# A nanobody against a methylated-DNA–[protein]-cysteine S-methyltransferase

Target sequence: MEYEVRHVHLPENLGLLRVGFDEEGRIRQAIFATLPEGLALSFDDFMALPVVLGGTEFQQALWHGVQSVPAGEVRSYQWLARQVGRPRACRAVANALAANPVAVRVPCHRIIRSDGGLGGYAWGEKRKAGLLAWEKAEWDK

Starting nanobody sequence: QVQLQESGGGLVQAGGSLRLSCAASGSSVNFHKMGWYRQAPGKQREFVAISNDPGGFSAGSVKGRFTISRDNAKNTVYLQMNSLEPEDTAVYYCNVQVKIKSYWGQGTQVTVSA

Structure prediction before any mutation:
């Protein structure tokens, strides 16, 4: 159940997020959108507010595990599979990351292929590359 | 500007326990993620545990032996390390995230002797 919706403009023309909240003011969904809905939410507040994640036990393990990857860094799908105790499940990992309910805050864009290729992203490979480049530039500041 | 102070490292025999602490200062708001990483000589830094308050997640290699916890009133994260093995020998680093920026401590040495 969606209690409130707000919108966030990401920096550097990286896009617009539609952000859904639960009754306790926790972020339960963030997806890329083309038009703003609800009141504005600053990027700073979006990054600071608490998040609640649903999903299967496997999905939750992956979404929590991916949060261990700092901005400006990347890890492989194989690395993440190992972190959650499923080292041979890279395809299942990729599917679970594609189902990420809270874009950017749960940083699935930071998981790439072991050969350095980006892999897929639910909101497009160009956007994945842009997020990574932006995070790297901000981290180096 | 975030300052991190790690403590609690040292020399311990295999099978022993240590509790690491990391106090964060310089911001009174929302250390949303606080965690521990480690680096053994000649190896890459690896993830150990992270707290997203109220929950926590530990790397598979330390699952069941290491537990992360935090005290939000003190802006402090802890790593309880039990059943230590020589392979746990490393410099342990605290990490906190404020918005998208990560901050790292200088590290505390943990040495586990056979």

The target is a methylated-DNA–[protein]-cysteine S-methyltransferase from Gammaproteobacteria, possibly one domain of it. The binder is a 114-residue nanobody, numbered sequentially rather than by an antibody scheme. All structures and binding effects here are computed predictions, not measurements.

The site spans target helices and loops. In the starting model, the binder's CDR1 meets target Gln67 and Arg105, while CDR2 covers Gly65, Ser68, Gln83 and Val84. CDR3 reaches target Asp44 and a patch formed by Phe43, Met47, Trp134 and Glu138. The framework lies against target Ser68, Pro70, Glu73 and Trp79.

Every mutation is in the binder. Each mutant is built on and compared with the baseline, the best design so far.

## The surface around target Gln67 and Ser68

Together, Lys33Trp in CDR1 and Asn52Asp in CDR2 are predicted to hurt binding severely. In the baseline, Lys33 lies against target Gln67 and hydrogen-bonds to its backbone, while Asn52 grazes target His64 and Gln67. The mutant has no reliable docked model. A bulky indole or a new negative charge could be awkward here, but the two effects cannot be separated.

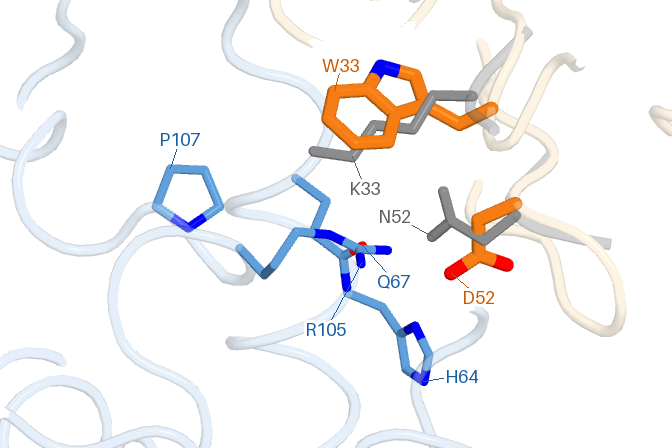
Lys33Trp and Asn52Asp laid onto the earlier pose near His64, Gln67 and Arg105, with old side chains gray, new ones orange and target residues blue. Throughout, dashed lines are the polar contacts of just the one model drawn; some don't hold up in repeat predictions, and the text doesn't count them.

According to the prediction, Ile50Ser in CDR2 makes the binder far worse at holding the target. Ile50 rests on target Ser68, and with serine the complex cannot be modelled with confidence. The likely inference is that this spot needs nonpolar bulk, which a small hydroxyl side chain cannot supply.

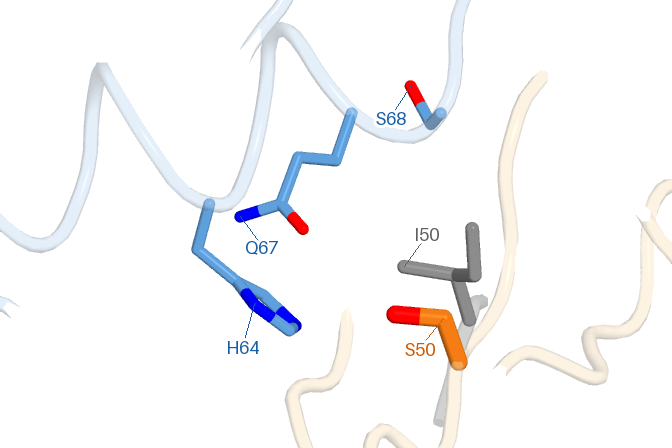
Ile50Ser beside target His64, Gln67 and Ser68.

Predicted affinity for the mutant combining Ile50Val with Ser102Tyr in CDR3 falls sharply. Valine shortens the side chain on target Ser68 by one carbon. Tyrosine puts a large ring where serine only brushes target Pro70, Ala71 and Trp139. No dependable binding mode emerges, and either lost packing or crowding could be responsible. The starting design remains the baseline.

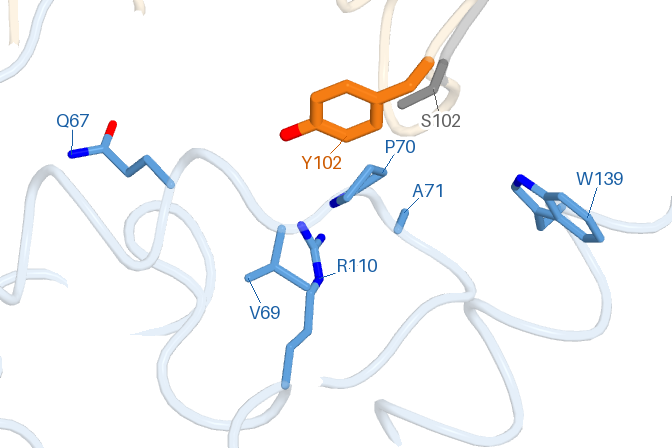
Ser102Tyr near target Pro70, Ala71 and Trp139.

## CDR3 and the surface around target Phe43

The pairing of Lys33Val with Ile100Leu in CDR3 is predicted to help binding. Val33 still touches target Gln67 but gives up lysine's hydrogen bond. Leu100 keeps isoleucine's contacts with target Phe43, Trp134 and Glu138, leaves Met47, and adds Ala71 and Glu135. Elsewhere, binder Phe31 gains packing on target Pro50 and a backbone hydrogen bond to Arg105, and binder Ile50 reaches target Gln67.

Leucine branches farther from the backbone than isoleucine and may fit this patch better, though neither mutation can be credited alone. Both enter the baseline.

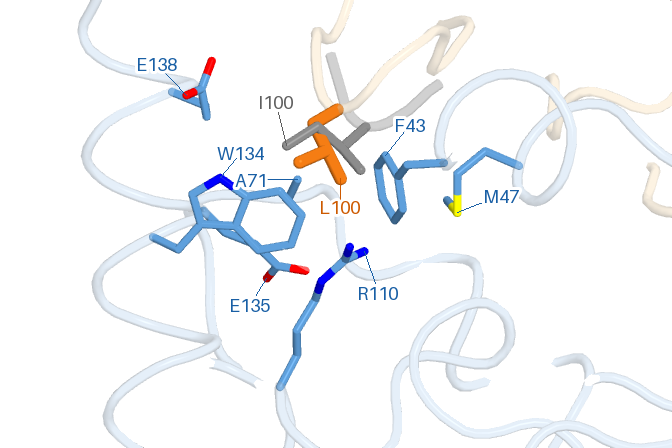
Ile100Leu among target Phe43, Met47, Ala71, Trp134, Glu135 and Glu138.

According to the prediction, Leu100Met makes the binder worse at holding the target. Methionine retains target Phe43, Trp134 and Glu135, but trades Ala71 and Glu138 for Met47 and Val104. Binder Tyr37 gains packing on target Ser68 and Pro70, and binder Gln97 a hydrogen bond to target Arg110. Meanwhile, binder Asn52 loses its packing on target His64, and binder Gly60 its backbone hydrogen bond with target Gln83.

The longer, unbranched side chain may shift the whole nanobody at the expense of the CDR2 side. Leucine stays.

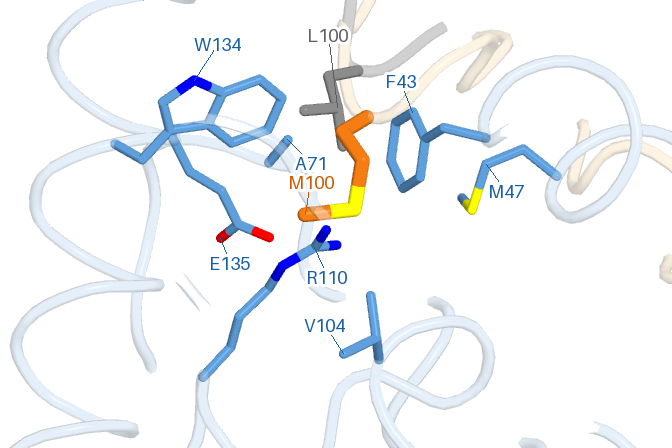
Leu100Met among target Phe43, Met47, Ala71, Val104 and Trp134.

Predicted affinity for the mutant carrying Asp53Glu in CDR2 and Lys99Arg in CDR3 goes up. Asp53 has no lasting target contact, and the longer glutamate only just reaches target Val51. Arg99 packs against target Asp44 and forms a salt bridge with it, just as lysine does. These nearly unchanged contacts do not explain the gain. Both mutations are carried forward.

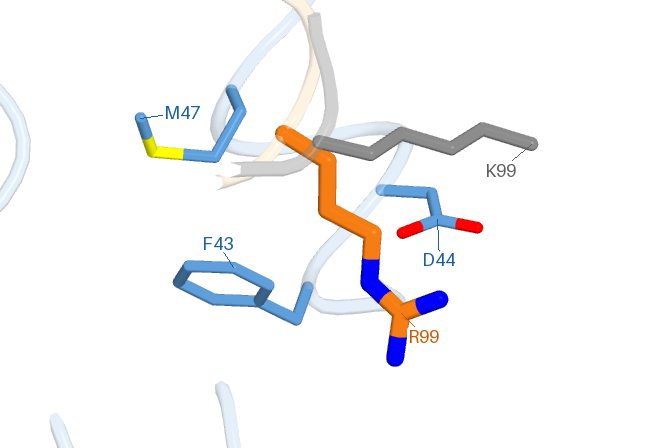
Lys99Arg near target Phe43, Asp44 and Met47.

The Arg99Gly change is computed to help binding. Glycine gives up the packing and salt bridge with target Asp44 and merely skims Met47. Binder Phe31 also loses its contact with target Leu49, so the contacts offer no reason for the improvement.

One possibility is that glycine's backbone freedom lets CDR3 seat neighboring Leu100 more comfortably. Salt bridges at a surface also often contribute little, because water solvates both charges well. Gly99 joins the baseline.

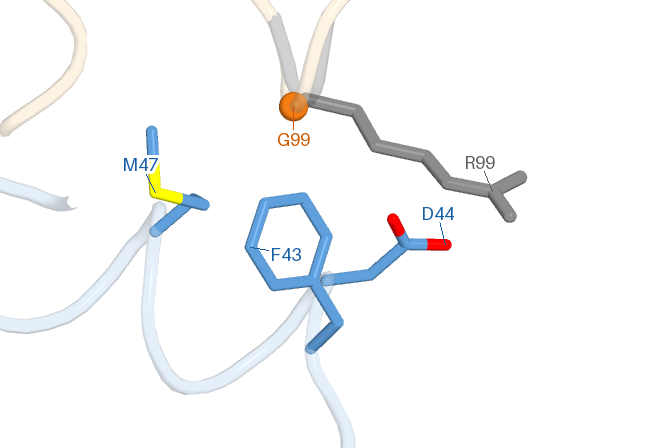
Arg99Gly near target Phe43, Asp44 and Met47.

## The CDR2 face and the CDR3 patch

According to the prediction, Ser58Gly in CDR2 makes the binder no better or worse at holding the target. Serine and glycine both make only glancing contact with target Gln83, which suggests that the hydroxyl contributes little. The baseline keeps serine.

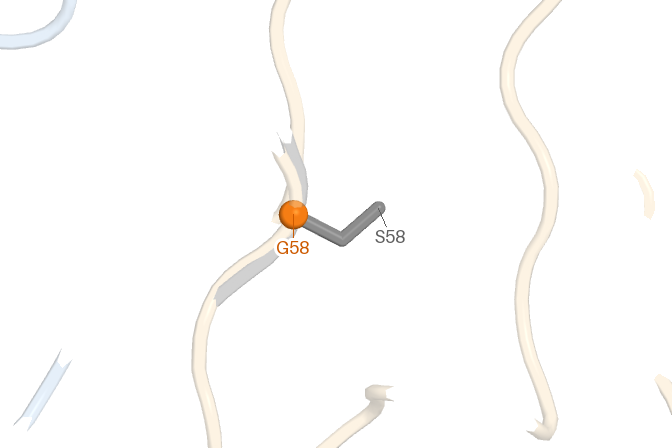
Ser58Gly, with no target residue close enough to be drawn.

Predicted affinity for the mutant with His32Arg in CDR1 and Leu100Phe drops steeply. Arg32 keeps histidine's packing on target Ala48, adds a hydrogen bond to its backbone and reaches Pro50. Phe100 still meets target Phe43 and Trp134 but loses Ala71, Glu135 and Glu138. Binder Asn52 gains a hydrogen bond to target Gln67, while binder Gln97 comes off target Pro70.

The rigid ring may fit the patch less well than leucine, although arginine's part is not isolated. The new hydrogen bonds do not rescue the mutant, and neither mutation is kept.

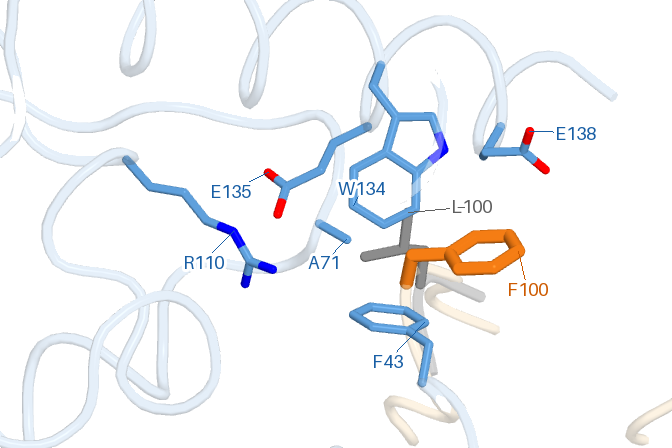
Leu100Phe among target Phe43, Ala71, Trp134, Glu135 and Glu138.

Combining Asn52Trp and Phe57Ser, both in CDR2, is predicted to hurt binding greatly. In the baseline, Asn52 hydrogen-bonds to the side chain and backbone of target His64 and packs against His64 and Gln67. Phe57 spreads over target His64, Gly65, Gln83 and Val84. The mutant cannot be placed reliably. Tryptophan is unlikely to reproduce the small amide's bonds, and serine cannot cover the ring's area, so either could be costly.

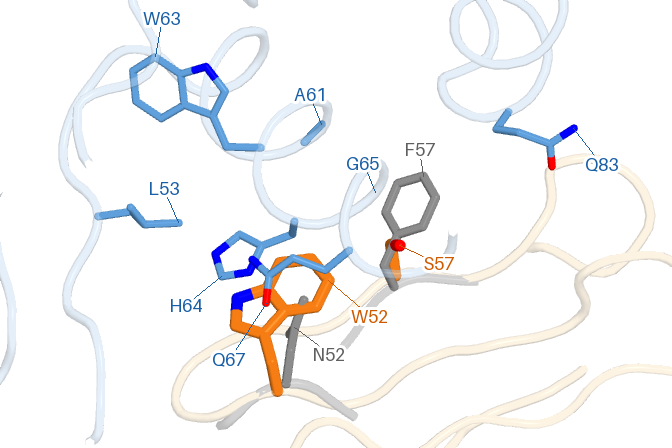
Asn52Trp and Phe57Ser laid onto the earlier pose near target His64, Gly65, Gln67 and Gln83.

According to the prediction, Leu100Asp makes the binder much worse at holding the target, and no convincing complex is obtained. Leucine lies among target Phe43, Ala71, Trp134, Glu135 and Glu138. Aspartate would bring a negative charge against nonpolar rings and next to two acidic side chains. The cost of shedding its water, together with repulsion, plausibly explains the loss.

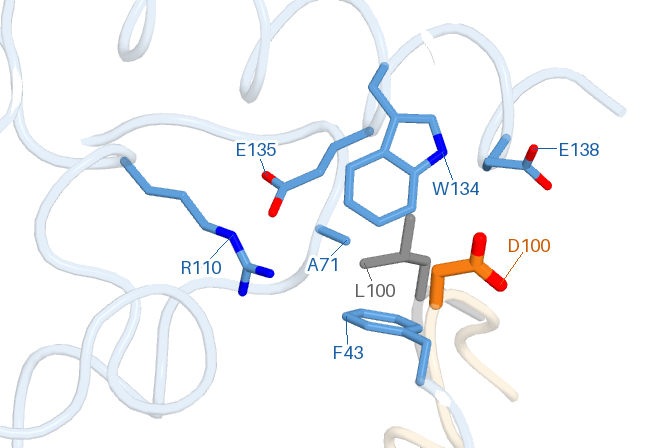
Leu100Asp laid onto the earlier pose among target Phe43, Trp134, Glu135 and Glu138.

Predicted affinity for the mutant with Ile50Gly and Ser58Gly goes far down, and its placement is uncertain. The mutations remove isoleucine's packing on target Gln67 and Ser68 and the serine side chain near target Gln83. Because Ser58Gly alone is neutral on this baseline, Ile50Gly is the likely cause. That agrees with Ile50Ser, although paired glycines might also loosen the loop.

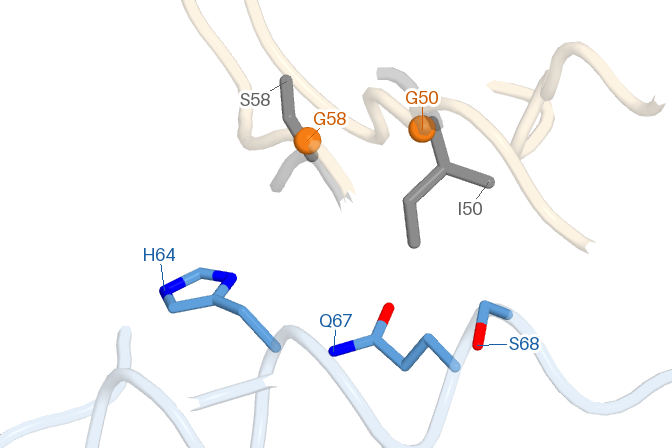
Ile50Gly and Ser58Gly laid onto the earlier pose near target His64, Gln67 and Ser68.

## Around target Gly65, Pro70 and Trp134

The Phe57Thr change is expected to hurt binding badly. Phenylalanine covers target His64, Gly65, Gln83 and Val84, whereas threonine only brushes His64 and Gly65. Binder Gly60 also loses its backbone hydrogen bond to target Gln83. With no side chain, target Gly65 leaves a flat spot on its helix that probably suits a broad ring and that threonine is too small to cover. Phe57 stays.

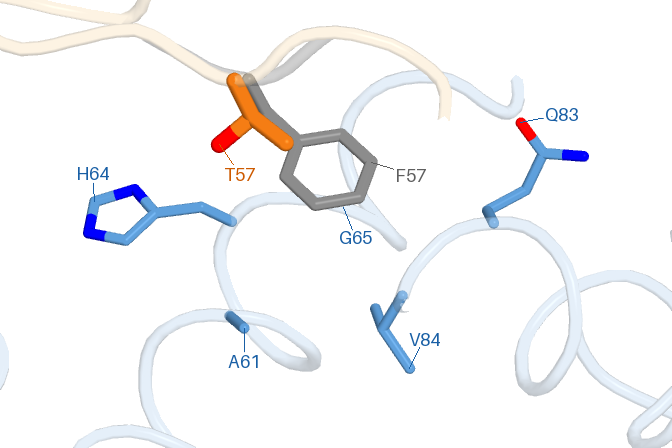
Phe57Thr near target His64, Gly65, Gln83 and Val84.

According to the prediction, Ser58Lys with Leu100Val makes the binder far worse at holding the target. Lysine adds length and charge where serine grazes target Gln83. Valine is nonpolar but may be too short to span the patch from target Phe43 to Glu138. With no trustworthy model of the complex, the loss cannot be assigned to either.

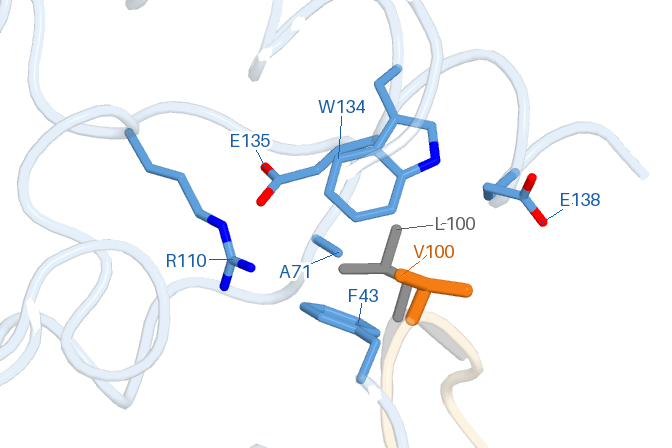
Leu100Val laid onto the earlier pose among target Phe43, Ala71, Trp134 and Glu138.

Predicted affinity for the mutant with Gln97Leu and Ser102Thr, both in CDR3, falls a long way. Baseline Gln97 hydrogen-bonds to the backbone of target Gln67 and rests against Pro70, which binder Ser102 touches only lightly. Leucine's side chain cannot make that bond, and threonine adds a methyl group near the proline. The lost bond is a plausible cause, but the mutations are not isolated and the mutant does not dock convincingly.

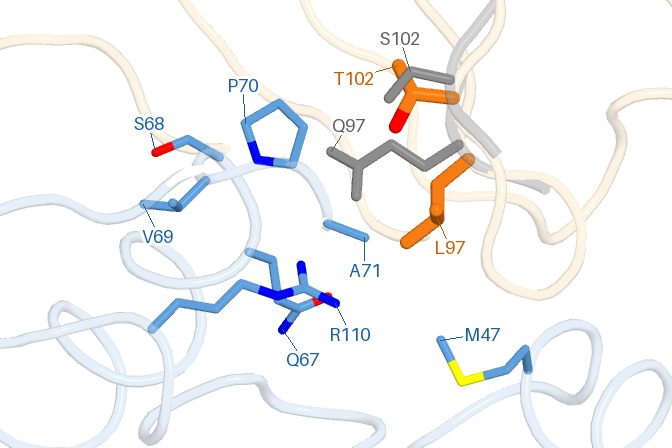
Gln97Leu and Ser102Thr laid onto the earlier pose near target Gln67, Pro70 and Ala71.

Together, Phe57Leu and Leu100Gln are predicted to hurt binding severely, leaving no credible bound arrangement. Leucine lacks the flat ring that lies over target Gly65 and Val84, and glutamine brings a polar amide to target Phe43 and Trp134. Both concerns fit the other mutants at these positions, but their shares are unknown. The baseline is unchanged.

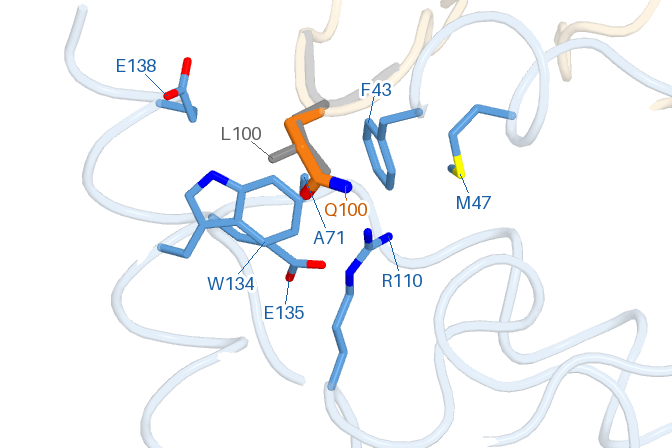
Leu100Gln laid onto the earlier pose among target Phe43, Trp134, Glu135 and Glu138.

## What the target wants from a binder

The best design carries Lys33Val, Asp53Glu, Lys99Gly (by way of arginine) and Ile100Leu. It is predicted to bind far better than the starting nanobody, and its interface is modelled with confidence.

Best design sequence: QVQLQESGGGLVQAGGSLRLSCAASGSSVNFHVMGWYRQAPGKQREFVAISNEPGGFSAGSVKGRFTISRDNAKNTVYLQMNSLEPEDTAVYYCNVQVGLKSYWGQGTQVTVSA

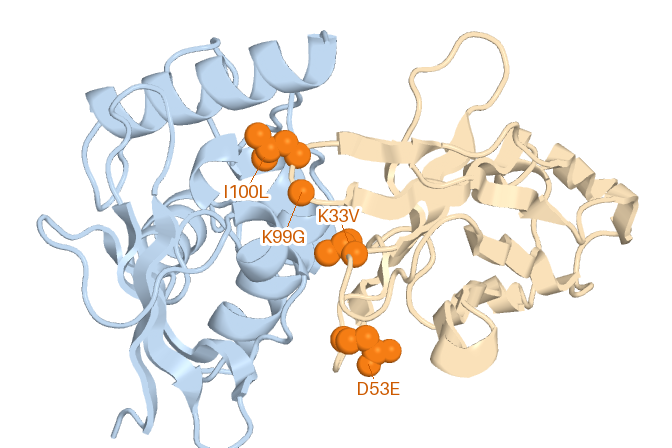
The whole final complex, with the target pale blue, the binder pale orange and side chains that differ from the start as orange spheres.

The predictions favor nonpolar side chains of particular shapes at three binder positions: Ile50 against target Gln67 and Ser68, aromatic Phe57 over target Gly65 and Val84, and Leu100 against target Phe43 and Trp134.

The favored model also has small or medium amides hydrogen-bonding to the target, Asn52 to His64 and Gln97 to the Gln67 backbone, though both are changed only in double mutants. Binder Phe31 and His32 meet target Pro50 and Ala48. The framework contacts are present but untested: binder Tyr37 with target Ser68, Arg45 with Glu73, Phe47 with Trp79, and Gly60 with Gln83.

At binder position 99, the predictions prefer glycine to a salt bridge with target Asp44, and position 58 accepts serine or glycine. They argue against shrinking Ile50 or Phe57, and against a negative charge or methionine at position 100. On weaker evidence from double mutants, they also disfavor phenylalanine, valine or glutamine in place of Leu100.